The target is cystatin B2 from Calyptratae.

Target sequence: MTEEIQQRRPIRPGGRTPITDLTDVEVTLNKSLLKLAAGEGPTFKIANIHSATKQIVCGSRTEINADLTNGVGETKEYRVIIWSQPWLPDGIQVTFQCEGEPEIVRKHSP

Starting binder sequence: SNYSPEELADLEEAGFTPKNMAIALRAMRKAAKRKRVSKRTLRNFEELLRNGRIPLDYYPDNPYLQEFVSESERLVKIMRKKV

The two are predicted to dock like this:
Amino acid sequence: MTEEIQQRRPIRPGGRTPITDLTDVEVTLNKSLLKLAAGEGPTFKIANIHSATKQIVCGSRTEINADLTNGVGETKEYRVIIWSQPWLPDGIQVTFQCEGEPEIVRKHSP
Amino acid sequence: SNYSPEELADLEEAGFTPKNMAIALRAMRKAAKRKRVSKRTLRNFEELLRNGRIPLDYYPDNPYLQEFVSESERLVKIMRKKV
């Protein structure tokens, strides 16, 4: 048997890795949604989580493709980005992206 | 900084700007000065150190990344003794 020596390539900063345990993603997203609803909004409920990735960043960052239901009962697909820097007082930043709509950026405490 | 636009964009996207790294190091130094450090705090900073090594491996000549990783390693070692 012939063995090849593979050199590791540097991983690009911001590199994405799929998250397979979507249960933990749902818990994390729900925490942020509840905090935002109690504050400035938006008010969303999770209808479904399609996929998620974790990114190599300063802190931790999770990108989630999910169906979210708004306060008037409309369900739309969102790209949700949660960037956690827990050493900061408002260290959780949540970005909501939906096609055809302005991006929403919010912050809450860890 | 005289870094390429690609390097600056990558580091900005990943949040490894000099300002952000300085803020994170200040928080690490504050934690390392305490008599005790919680396991959660240590875990958060260990993850930050691991994540900082990756951009340094990709851009090894960046002096802000070099200092960030070197100082983070020193501070995490101190914090581990206080858990």

Every structure and outcome here is computed, with no binding experiment behind it.

It seems from the prediction that the E13D, N51L, Y59W design binds much less strongly than the starting binder, which remains the incumbent. Leucine cannot make the hydrogen bonds that binder N51 offers the backbone of target V57 and G59. Aspartate shortens a side chain near target R61, and tryptophan enlarges one against target P13. The model cannot place this binder reliably, so the cause is unresolved.

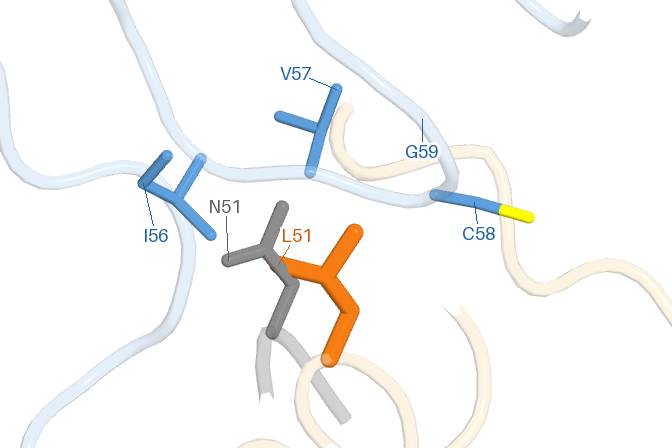
N51L beside target I56, V57, C58 and G59, with the old side chain gray, the new orange and the target blue. These views use one predicted model apiece and draw its polar contacts as dashes; the description keeps to bonds found in a majority of the models.

After A24L, F45A and N51Q, the binder is predicted to hold on far more loosely than the incumbent. Binder positions 24 and 45 both meet target W87, so added bulk at one and a missing ring at the other may spoil that fit. Glutamine keeps the amide at 51 but lengthens it. No dependable complex emerges to test these ideas.

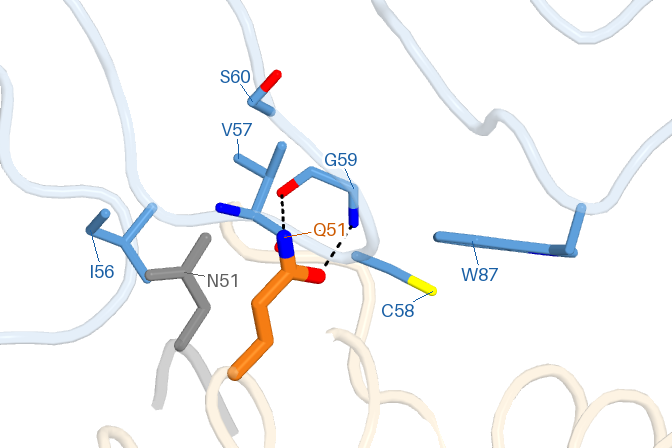
N51Q with target I56 through S60 and W87.

Benchmarked against the incumbent, the A27Y, N44D design ranks higher for predicted binding and takes its place. In the binder's second helix, A27 reaches only target W87, whereas tyrosine also covers L88 and P89. Binder D44 keeps the contact with target P86, and binder E13 gains a hydrogen bond to target Q55. Wider coverage of a nonpolar loop is a plausible benefit, though the swaps are not separated.

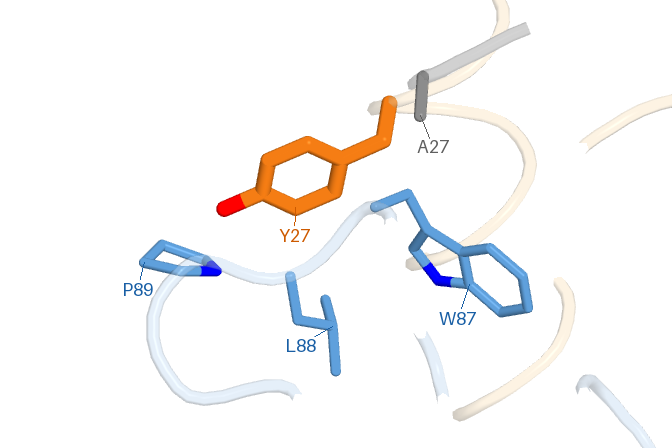
A27Y with target W87, L88 and P89.

Together, L11N, D44Q and L48Y seem to diminish predicted affinity sharply. Binder L48 sits against target C58 and W87, where tyrosine may be too large. Binder D44 borders target P86, while L11 has no lasting target contact and may instead support the fold. The new arrangement is too uncertain to interpret.

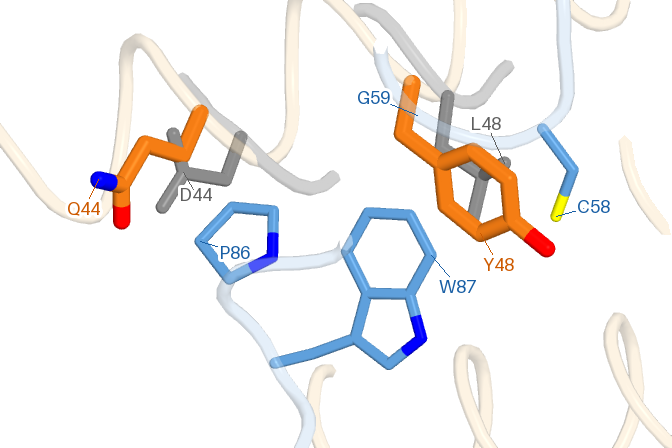
L48Y and D44Q with target C58, G59, P86 and W87.

Carrying E6M, L11I and E13M, the binder is expected to attach less firmly. In its first helix, E6 forms a salt bridge with target R12, and E13 bonds to target Q55 and R61. The uncharged methionines only graze target R12 and V57, and binder position 11 still makes no lasting contact. The lost charge pairs probably matter.

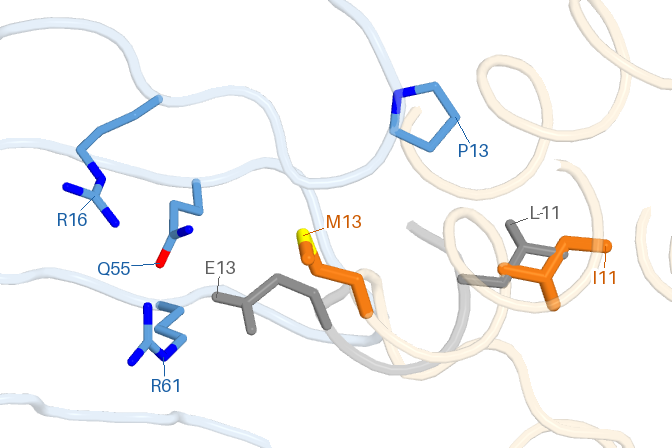
E13M and L11I with target P13, R16, Q55 and R61.

Predicted binding under Y27R, F45Y and Y59F is severely impaired. Binder R27 touches target W87 and hydrogen-bonds to its backbone, but gives up L88 and P89. The binder's new rings at 45 and 59 keep their partners, target W87 and P13. Reduced loop coverage may contribute, as may polar bonds lost from binder E6 and E13.

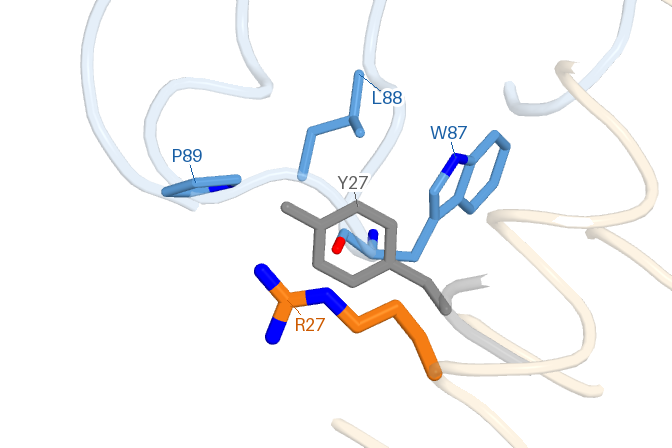
Y27R with target W87, L88 and P89.

The F16Y, L48G design appears in the model to bind much less strongly than the incumbent. Binder F16 lies against target V57 and C58, a nonpolar setting that may not suit a hydroxyl. Glycine removes the side chain meeting target C58 and W87 and tends to weaken helices. Both explanations are tentative, since the binder finds no convincing position.

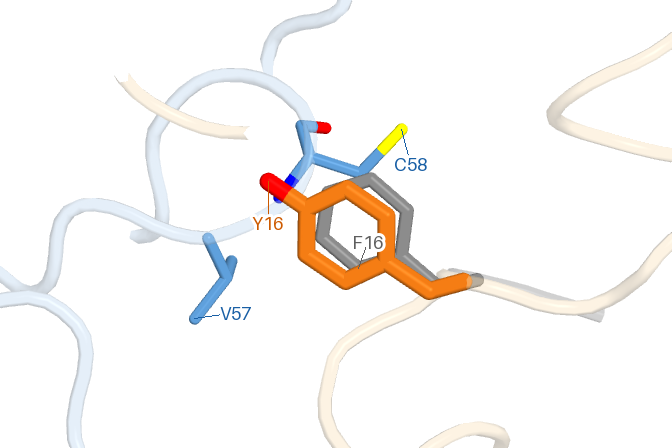
F16Y with target V57 and C58.

After N20T, F45L and E47T, the modelled grip is far looser than the incumbent's. These swaps alter binder side chains that hydrogen-bond to target Q85, rest against target W87 and pair with target K54, respectively. Threonine is also a poor helix former. Without a trustworthy complex, no single loss can be blamed.

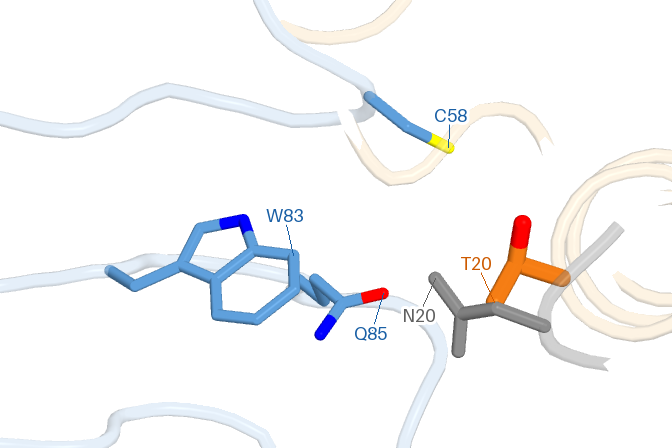
N20T with target C58, W83 and Q85.

Against the incumbent, the E13K, A14R, N51M design ranks far lower for predicted binding. Lysine puts a positive charge where binder E13 pairs with target R61. Arginine may crowd the spot where binder A14 nestles against target V57 and shares a backbone hydrogen bond with C58. Methionine removes the amide at 51. The resulting placement is unreliable, leaving all three suspect.

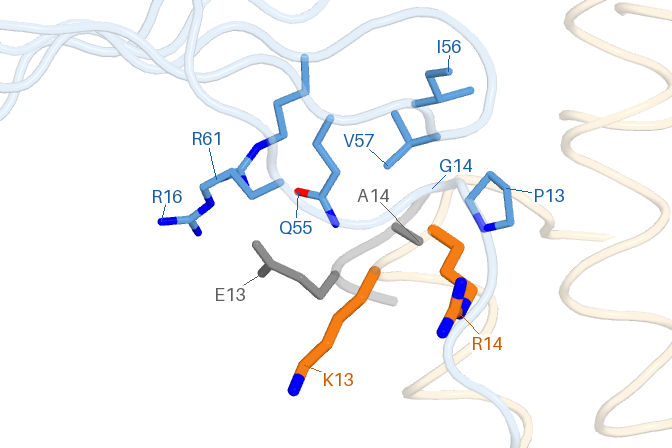
A14R and E13K with target P13, G14, R16, Q55, I56, V57 and R61.

The swaps D10N, F45Y and Y59F seem to cut predicted affinity steeply. Neutralizing binder D10 removes its salt bridge to target R12, and binder E6 loses its bridge too. Binder Y45 stays against target W87, but F59 slips off target P13, and hydrogen bonds to target Q55 and Q85 disappear. Leaving the arginine unpaired is one likely cost.

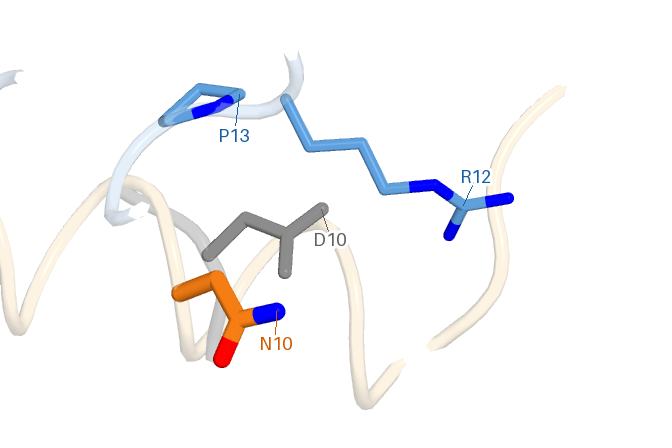
D10N with target R12 and P13.

Carrying F45Y, L48A and P55Y, the binder is expected to attach more firmly, and this design becomes the incumbent. In the third helix, binder P55 meets only target P13, while tyrosine also lies against target I56 and hydrogen-bonds to its backbone. Binder Y45 and A48 both retain target W87. The new bond may help offset lost contacts with target I11, K54 and C58. F45Y also appears in two much weaker designs, so it is evidently tolerable in the right company.

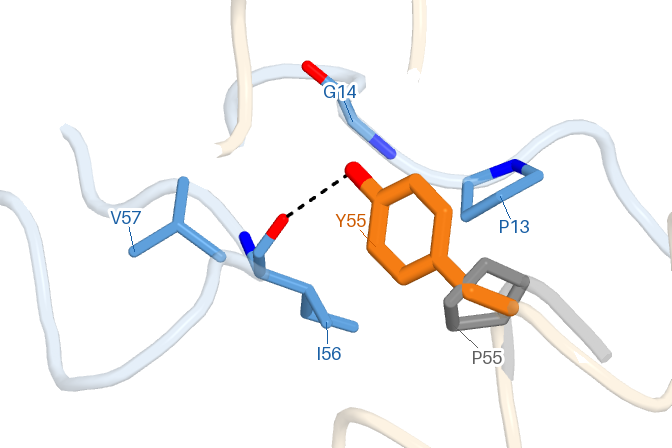
P55Y with target P13, G14, I56 and V57.

Modelled binding under A24P, D44N and Y55F is impaired. Binder F55 still covers target P13 and I56 but lacks the hydroxyl for the backbone bond. Binder P24 and N44 keep target W87 and P86, while Y27 loses target P89. This suggests the hydroxyl is useful, although proline could also distort the second helix.

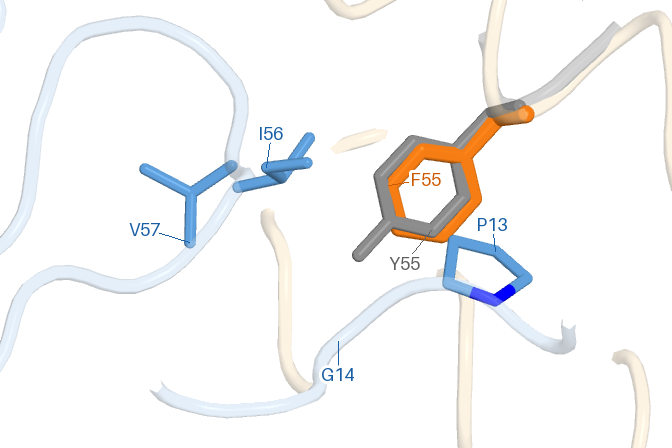
Y55F with target P13, G14, I56 and V57.

It seems that the Y55F, Y58W design binds much less strongly than the incumbent in the prediction. The hydrogen bond to target I56 vanishes again. Binder Y58 runs along target P10 through P13, whereas the bulkier tryptophan meets only R12 and P13, suggesting a poorer fit. Binder D57 gains a salt bridge to target R9, but contacts with target R61, L88 and P89 are lost.

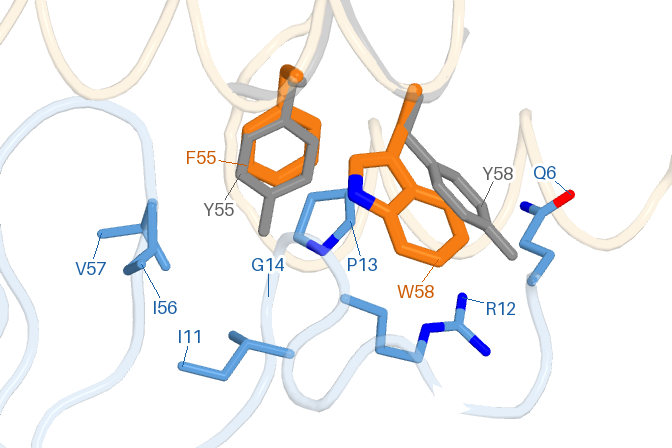
Y58W and Y55F with target Q6, I11 through G14, I56 and V57.

After Y27A, Y45F and Y58F, the computed hold is far looser than the incumbent's. Both phenylalanines preserve the contacts of the tyrosines they replace. Binder A27, however, keeps only target W87 and abandons L88 and P89. That is the clearest structural change, though the missing hydroxyls may also count.

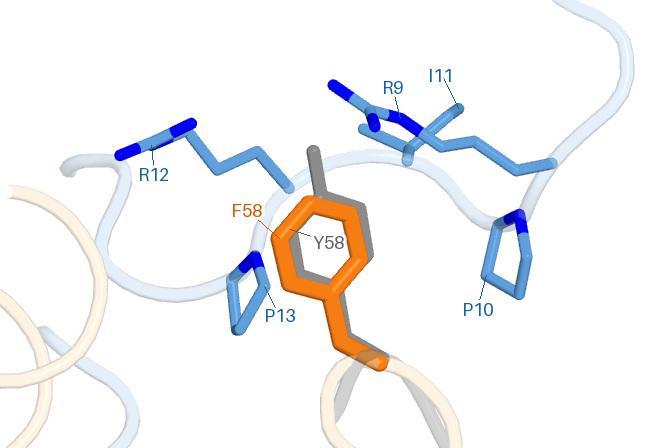
Y58F with target R9 through P13.

Compared with the incumbent, the D44Y, Y45F, Y55V design ranks far lower for predicted binding. It puts a large ring beside target P86, removes a hydroxyl near target W87, and substitutes a short side chain that cannot hydrogen-bond to target I56. The model settles on no credible complex, so the damage cannot be apportioned.

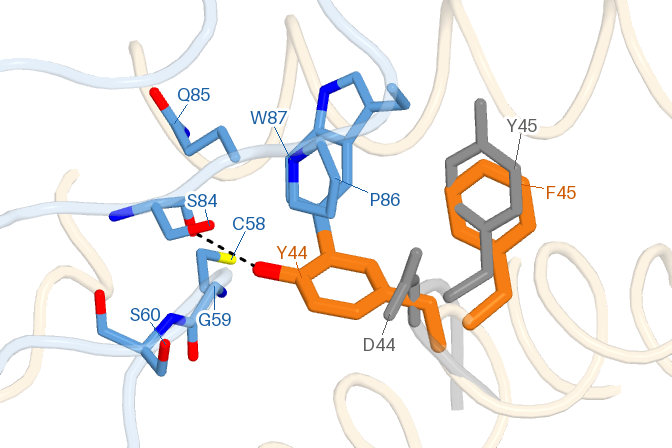
D44Y and Y45F with target C58, G59, S60 and S84 through W87.

Combining D10N, D44K and A48Q seems to diminish predicted affinity. Binder K44 and Q48 retain their contacts with target P86 and W87, but N10 merely brushes target R12. Asparagine resembles aspartate in shape without its charge, so the broken salt bridge is again a reasonable explanation.

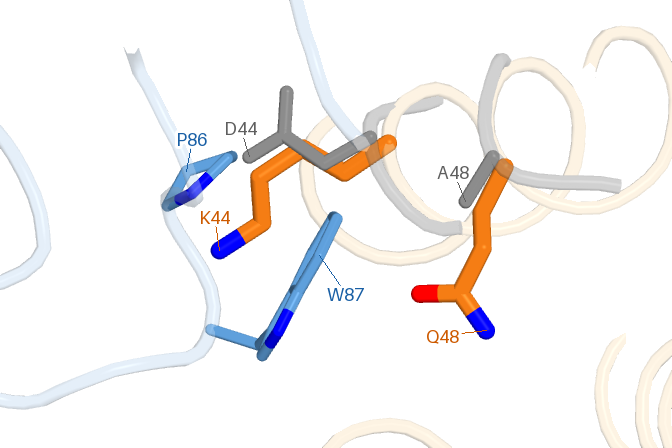
D44K and A48Q with target P86 and W87.

Carrying E47K, N51P and P63K, the binder is expected to attach more firmly, making this the incumbent. Binder E47 only skims target G59 and S60, whereas K47 settles against G59 and forms a hydrogen bond between backbones. Binder P51 gives up asparagine's hydrogen bonds but fits against target I56 and V57, so the amide is dispensable here. Binder Y58 now reaches target R9. K63 has no persistent target contact, so any effect it has is presumably indirect.

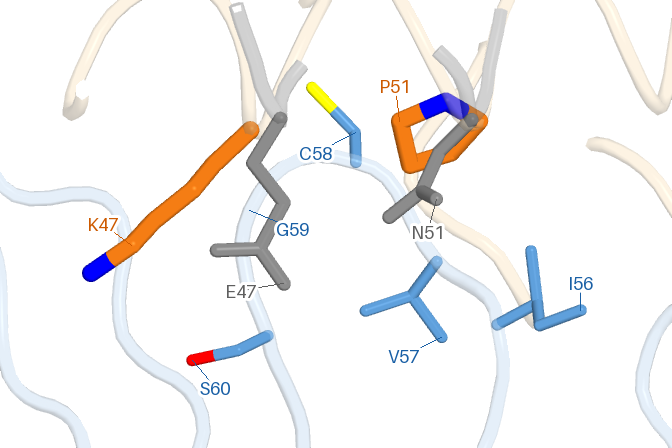
N51P and E47K with target I56 through S60.

Predicted binding under F16H, I23R and Y27N is greatly impaired. Binder H16 keeps target C58 but loses V57. Binder N27 trades broad loop coverage for a hydrogen bond to the backbone of target W87. Binder R23 gains contact with target L88, while K47 loses target G59. Polar side chains seem poor substitutes for these rings.

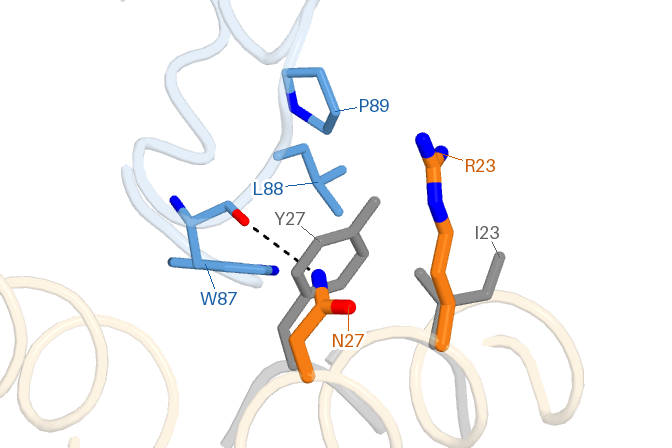
Y27N and I23R with target W87, L88 and P89.

The D10S, K47V design appears in the model to bind less strongly than the incumbent. Serine loses the salt bridge to target R12. Binder V47 still touches target G59 but without the backbone bond, perhaps because its branched side chain shifts the helix. Either loss could explain the decline.

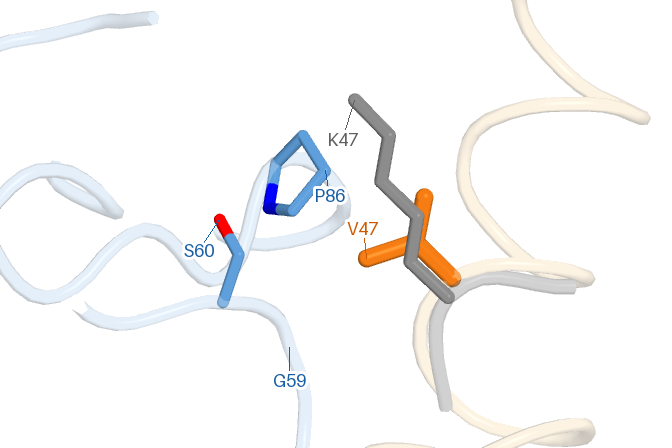
K47V with target G59, S60 and P86.

The best design is therefore the incumbent, predicted to bind far better than the start. It carries A27Y, N44D, F45Y, E47K, L48A, N51P, P55Y and P63K.

Final sequence: SNYSPEELADLEEAGFTPKNMAIALRYMRKAAKRKRVSKRTLRDYEKALRPGRIYLDYYPDNKYLQEFVSESERLVKIMRKKV

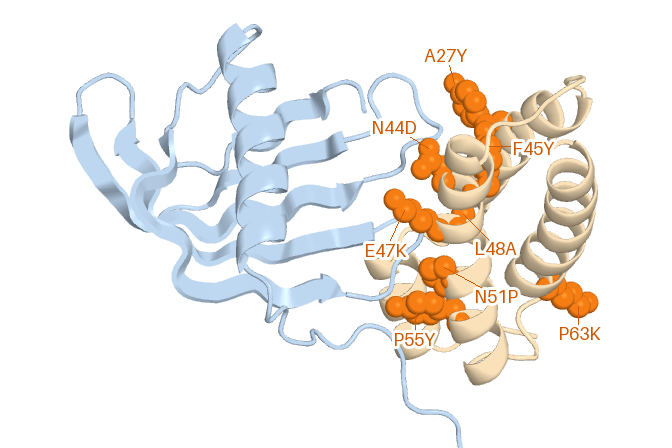
The final complex, with the target pale blue, the binder pale orange and changed side chains as orange spheres.

Because the swaps come in groups, the lessons for single positions are inferences. The predictions favor acidic binder residues at 6 and 10 facing target R12, and at 13 facing target R16, Q55 and R61. Around target W87, they favor a broad tyrosine at binder position 27, a ring at 45 and alanines at 24 and 48. Along target I56 through G59, they favor binder A14, F16 and P51, with backbone bonds from A14 and K47. Binder Y55 supplies both nonpolar contact and hydrogen bonds to the target backbone, and Y58 covers target R9 through P13.

The predictions argue against neutralizing the first helix's interface acids, replacing the rings at 16 and 27 with small or polar side chains, removing the hydroxyl at 55, or enlarging the ring at 58.